Side-chain requirements of a minibinder for a Candidula unifasciata globin

The target is a globin from Candidula unifasciata, with the sequence: MGCGGSKKPAQPKVYDPTPDPITGLTEKDREMIVDSWKIIGSRSAIKQNALEFFLMLFAAYPYVQNYFGIFKNKQLSELRTSPKMRVHAASVFYYINSYVENIEDTETFMGLAEKMAVAHIARGITVEEFEKVRIVYVKFLPTVLGNKCTPSLEAAWDKLLKTQNAVFIMLAEEGSSDGDGSGGAESGSG

The starting binder has the sequence: MRKKLIELFFELAYVIRMIKLLEEQGSSGENEKKKKFLEGIREAIKKFLKENGFDYEKYFKRVF

The predicted pose of the binder on its target:
């Protein structure tokens, strides 16, 4: 009676190296993102992970906290127990979840990125804040995933968020380059 | 319209990525023909974007 262990080792999976037309993500990149999100964005963990992410963001870039009137001048210890902070953080991670759910649907991903950009442009938020979010998110990954966070996984998430931010800046400059009188949307068109 | 120029920018980025992929796969007659074709597409897109006032170079660091 043997342990029905093993046949010869399975062949390594051969990935299609073709990049997505918009995000540049390969099949392997998309698989790594989806698999990591099963941990980061699990039903039991997503809200707490989102809160910890925002606390890390505000600790790294305190000025970003000032964009939130209800959180301005609050200590991070106060935010850790704030129901409003929890709700806001969760909504951001649910939006990231929508990117992951549509990671193979390039058209839908582009629409989601555009909707995110339009909403934040209207509030006077700039691509610099989105770049800080990207930087901190990539640093946040190992705090949740431990040794499951590889440089390849970090690069894959970085690619996804770079694409979101590229959509943002190109749309933000659309309003000013058309000369349609969009007030102070662009700081220095020249 | 600028939305169409943004879409074409992503086509440019895709073409650049595909050229790089072909280079990584190594030299072959077929890969070299595909690469030459894509290089032509790349230059045509660059020209069109530039002629329409879209500064694609400043956005490259956002996607590459």

All structures and effects described here are computed predictions for the binding interface, not measurements.

The first variant, p.Phe9Gly + p.Lys58Ile, shifts predicted binding sharply downward. In the starting design, Phe9 on the binder's first helix rests against target Met170, and Lys58 on its third helix forms a salt bridge with target Glu173. The mutations remove both the ring and the charge, and no reliable complex emerges. Their separate effects are unknown, and the starting design remains the parent sequence.

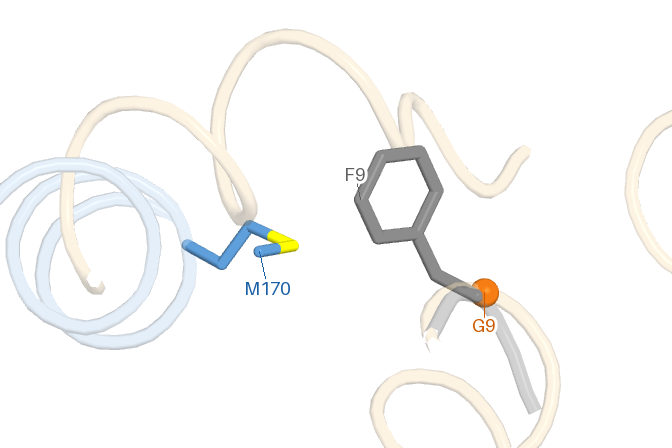
The p.Phe9Gly site overlaid on the earlier pose near Met170, with the old side chain gray, the new residue orange and target residues blue. Dashes in these pictures mark polar contacts in a single prediction; the discussion ignores those that don't recur across predictions.

For the p.Glu7Met variant, the predicted strength of binding grows. Glu7, on the first helix, has no lasting partner, whereas methionine reaches target Met110. A flexible nonpolar chain probably suits this hydrophobic neighbour better than a carboxylate does, and the gain comes despite the loss of a salt bridge between binder Arg62 and target Glu131. This variant becomes the parent sequence.

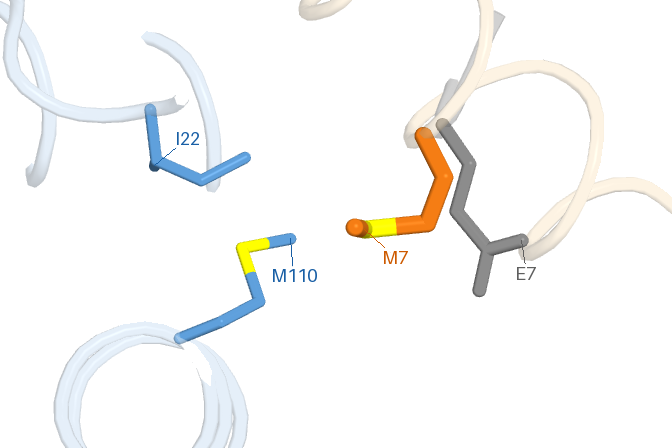
The p.Glu7Met mutation with target Ile22 and Met110.

Engineered into the parent sequence, p.Arg17Ser greatly loosens predicted binding. Arg17 extends from the first helix to lie against Pro19 and Gly24 in a target loop. Serine is probably too short to cover that surface, and the variant finds no dependable binding position. Arg17 stays.

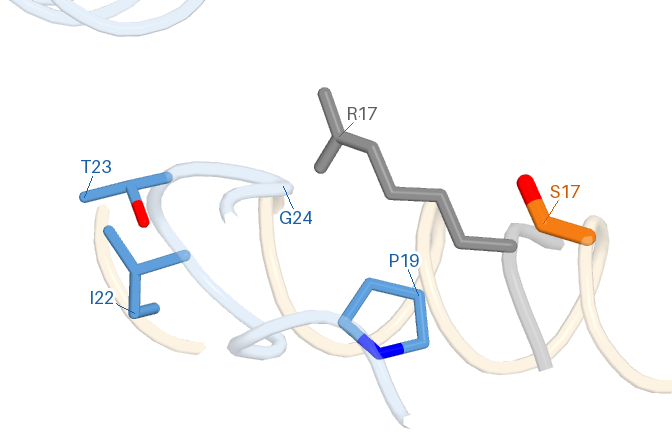
The p.Arg17Ser mutation with target Pro19, Ile22, Thr23 and Gly24.

With p.Ile6Phe + p.Lys58Phe, modelled binding moves downward. On the first helix, Ile6 contacts target Met170 and Leu171, while its replacement contacts Ile169 and Met170. Phe58 gives up the Glu173 salt bridge and finds no stable partner. Binder Arg2 takes over Glu173 but leaves Glu174 and loses its hydrogen bond to the Met170 backbone. Binder Phe10 gains target Ala166, while Met7 leaves Met110. Either the bulkier ring at position 6 or the missing charge at 58 could be responsible, and neither mutation is kept.

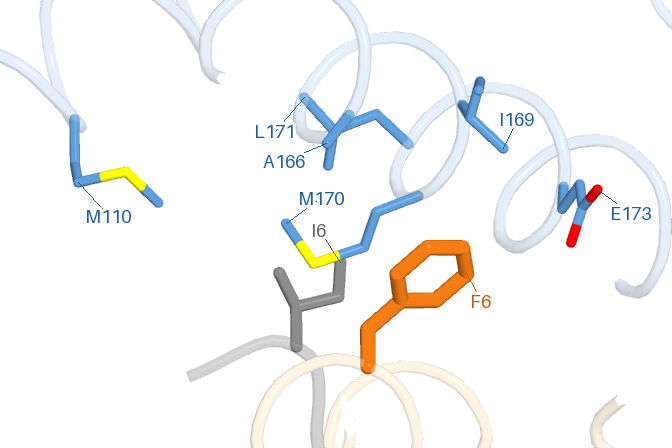
The p.Ile6Phe mutation with target residues including Ile169, Met170 and Leu171.

For the p.Phe10Glu variant, expected binding strength shrinks drastically. Phe10, on the first helix, sits among target Ile22, Met110, Thr163, Val167 and Met170, a largely nonpolar pocket. Burying a carboxylate there would cost its hydration with little in return, which may explain why no credible complex is obtained. The parent sequence is unchanged.

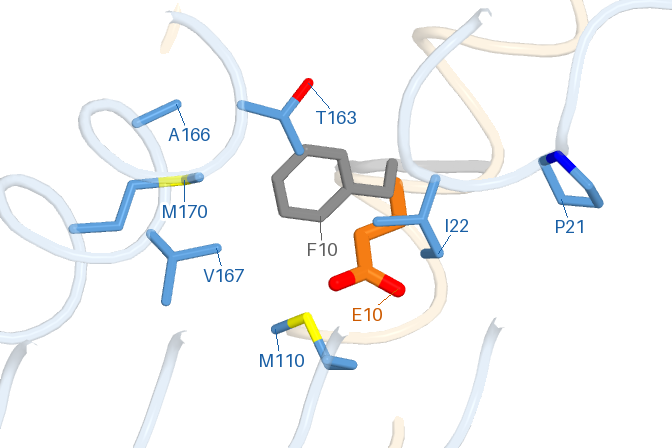
The p.Phe10Glu mutation overlaid on the earlier pose, with target residues including Ile22, Met110, Val167 and Met170.

Introduced into the parent sequence, p.Arg62Lys loosens computed binding. Arg62, on the third helix, lies against target Ile169, whereas lysine only grazes Val127, Glu131, Lys162, Ala166 and Ile169. Since the charge is conserved, the broad, flat end of arginine seems to offer a packing surface that lysine lacks. The mutation is discarded.

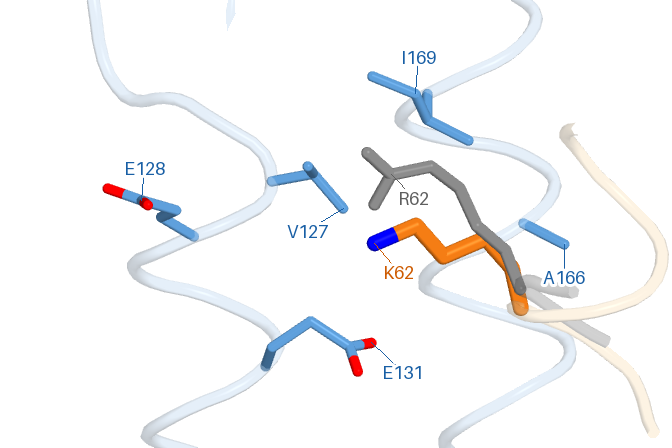
The p.Arg62Lys mutation with target Val127, Glu128, Glu131, Ala166 and Ile169.

The p.Phe64Asp mutation sends predicted binding steeply downward. The binder's terminal Phe64 only brushes target Lys162, and aspartate makes no persistent contact. Elsewhere, binder Lys58 and Tyr59 gain interactions with Glu174, but Arg17 leaves Gly24, Leu21 leaves Pro17, and Arg2 loses its hydrogen bond to Met170. The faint original contact does not explain so large an effect; the ring may instead help to hold the binder's helices in register. Phe64 is retained.

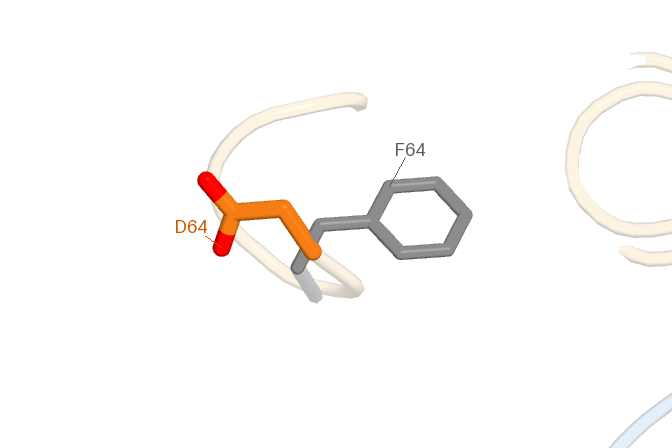
The p.Phe64Asp mutation, with no target residue near enough to be drawn.

For the p.Phe54Gly variant, modelled binding strength falls a long way. Phe54, in the loop before the third helix, is one of several binder residues surrounding target Met170. Glycine removes this cover and probably makes the loop more flexible, and the complex can no longer be placed with confidence. The parent sequence stands.

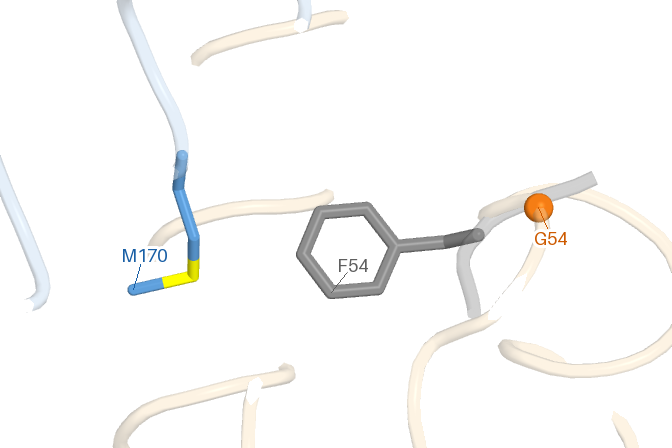
The p.Phe54Gly mutation overlaid on the earlier pose beside target Met170.

Built into the parent sequence, p.Tyr59Arg severely loosens predicted binding. From the third helix, Tyr59 lies against target Ile169, Met170 and Glu173 and hydrogen-bonds to that glutamate. Arginine could in principle pair with the acid, yet no trustworthy arrangement results. The site appears to need a ring for its nonpolar part as well as a polar tip, so Tyr59 stays.

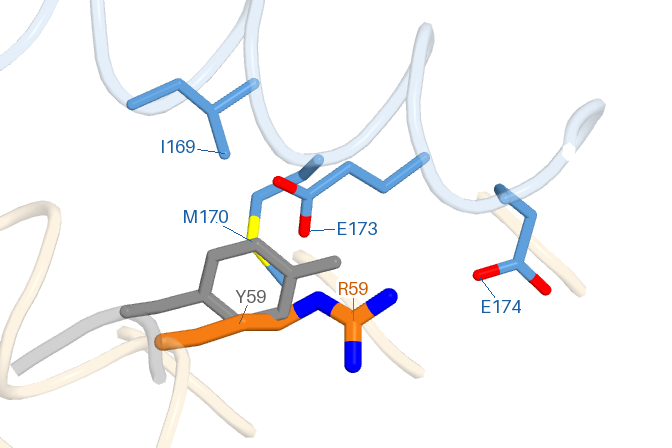
The p.Tyr59Arg mutation with target Ile169, Met170, Glu173 and Glu174.

With p.Phe9Tyr, expected binding moves far downward. Tyrosine adds only a hydroxyl, but it fails to maintain the contact of Phe9 with target Met170. The binder also loses the Arg2 hydrogen bond to Met170, the Lys3 salt bridge to Glu114 and the Met7 contact with Met110. New Arg62 salt bridges to Glu128 and Glu131, and a Phe10 contact with Ala166, do not compensate. The hydroxyl may be hard to accommodate without displacing the first helix, and the variant is set aside.

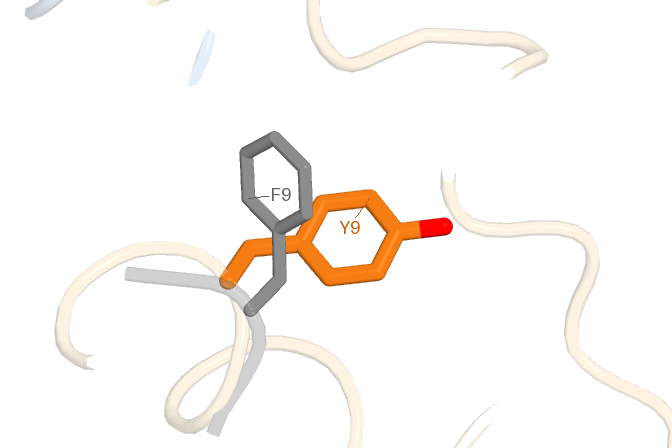
The p.Phe9Tyr mutation, with the earlier binder overlaid on the new pose and no target residue close enough to be drawn.

For the p.Arg17Asp variant, computed binding strength drops heavily. As with serine, no reliable complex remains once the arginine lying on target Pro19 and Gly24 is removed. Both replacements are short, which points to reach as the shared deficit, although both also lack the positive charge. Arg17 is again retained.

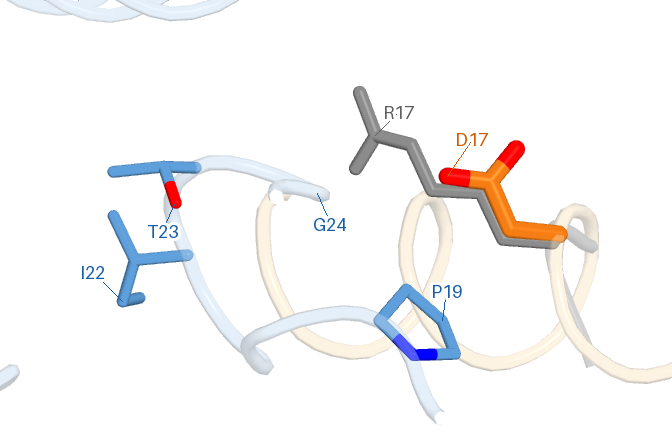
The p.Arg17Asp mutation overlaid on the earlier pose, with target Pro19, Ile22, Thr23 and Gly24.

Placed in the parent sequence, p.Val63Asp loosens predicted binding by a wide margin. Val63, at the end of the third helix, makes only marginal contact with target Ala166, yet the aspartate variant has no well-defined bound position. That contact alone hardly accounts for the result. A charge may be poorly tolerated at the interface edge or against the binder's own core, and the mutation is not kept.

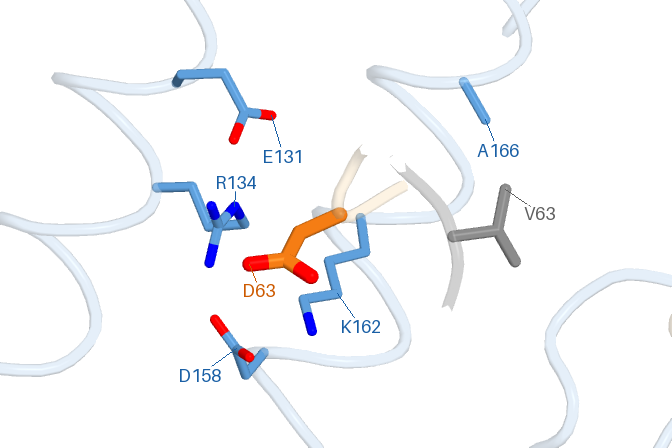
The p.Val63Asp mutation overlaid on the earlier pose, with target residues including Glu131, Lys162 and Ala166.

The p.Arg62Tyr mutation shifts predicted binding upward. Where arginine rests only on target Ile169, tyrosine covers Val127, Glu131, Ala166 and Ile169. Binder Tyr59 also gains packing and a hydrogen bond with Glu174, while Arg2 loses its bond to the Met170 backbone. Taken with the lysine variant, this suggests that position 62 benefits from a broad, flat side chain more than from positive charge. This variant becomes the parent sequence.

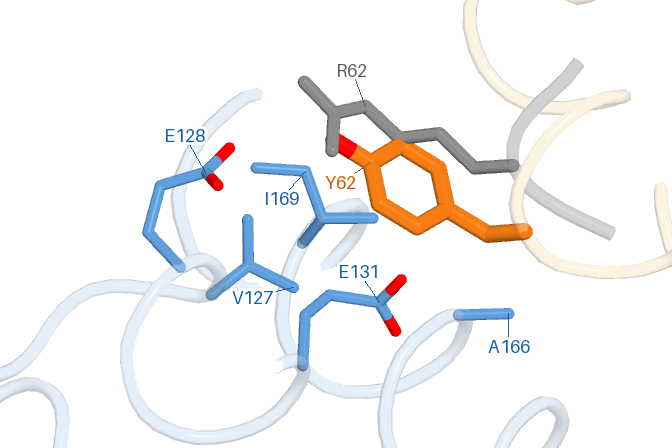
The p.Arg62Tyr mutation, with the earlier binder overlaid on the new pose near target Val127, Glu131, Ala166 and Ile169.

For the p.Phe10Met variant, the modelled strength of binding shrinks greatly. In the parent sequence, Phe10 contacts target Ile22, Met110, Thr163, Ala166, Val167 and Met170. Methionine keeps only Ile22, and binder Met7 loses Met110 as well. Since both glutamate and a nonpolar chain fare badly here, the pocket appears to require the bulk and rigid shape of the ring in addition to hydrophobicity. Phe10 remains.

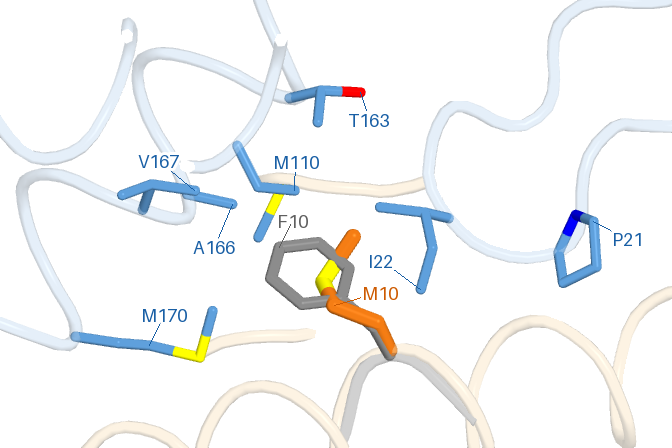
The p.Phe10Met mutation with target residues including Ile22, Met110, Thr163, Val167 and Met170.

Engineered together into the parent sequence, p.Ala13Val + p.Tyr14His tighten predicted binding. Both lie on the first helix. Neither residue at position 13 makes sustained contact with the target, and His14 rests on target Pro19 and Pro21 just as tyrosine does, consistent with the tendency of aromatic rings to stack on proline. Binder Phe54 and Tyr59 lose their interactions with Glu174. The contacts do not explain the improvement, and neither mutation can be credited alone. Both enter the parent sequence.

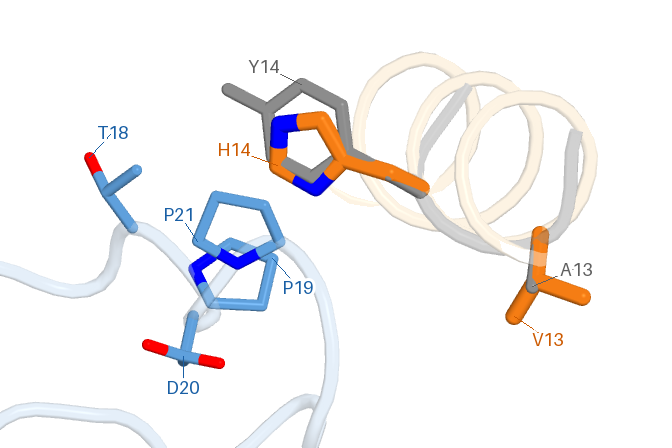
The p.Ala13Val + p.Tyr14His variant with target Thr18, Pro19, Asp20 and Pro21.

With p.Met18Leu + p.Lys33Arg, expected binding shows essentially no shift. Leucine preserves the contact that Met18 makes from the first helix to target Pro19, while position 33, on the second helix, has no regular target partner as either lysine or arginine. Both exchanges conserve side-chain character, which fits the neutral result. The parent sequence is kept.

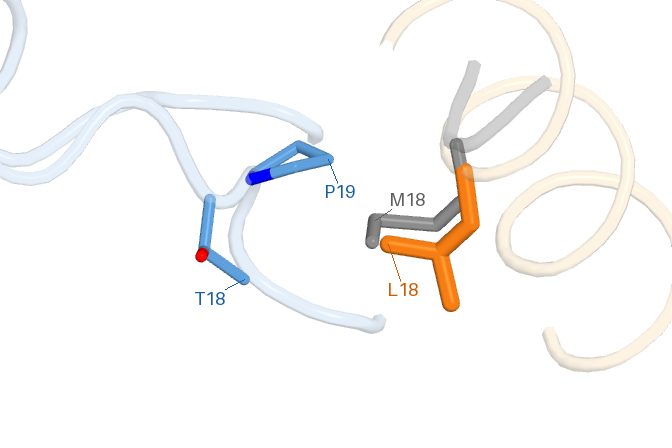
The p.Met18Leu mutation with target Thr18 and Pro19.

The best design overall carries p.Glu7Met + p.Ala13Val + p.Tyr14His + p.Arg62Tyr. It has a confidently modelled interface and is predicted to bind far better than the starting design.

Its sequence is: MRKKLIMLFFELVHVIRMIKLLEEQGSSGENEKKKKFLEGIREAIKKFLKENGFDYEKYFKYVF

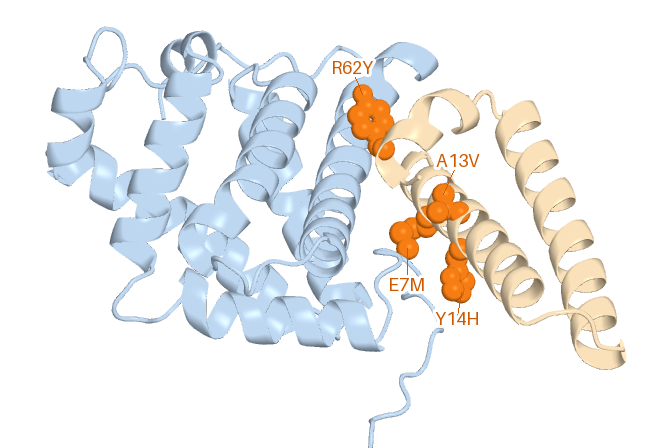
The final complex, with the target pale blue, the binder pale orange and side chains that differ from the start as orange spheres.

For this target, the predictions favor a binder that encloses Met170 and fills the adjacent nonpolar pocket. Binder Phe10 occupies the pocket, Ile6, Phe9, Phe54 and Tyr59 surround Met170, and Met7 extends the coverage over Met110. Position 59 suits a ring with a hydrogen-bonding tip for target Glu173, and position 62 a broad ring over Val127, Ala166 and Ile169. The target's proline-rich loop is best met by the long Arg17, with a ring at position 14 and a nonpolar chain at 18. Salt bridges from binder Lys3 to Glu114 and Lys58 to Glu173 border the interface, though neither is tested in isolation.

The predictions disfavor replacing the rings at positions 10, 54 and 59 with the flexible or charged residues tried, adding a hydroxyl at 9, shortening position 17, and using lysine at 62. They also argue against aspartate at 63 or 64, where nonpolar residues appear to matter despite little direct contact with the target.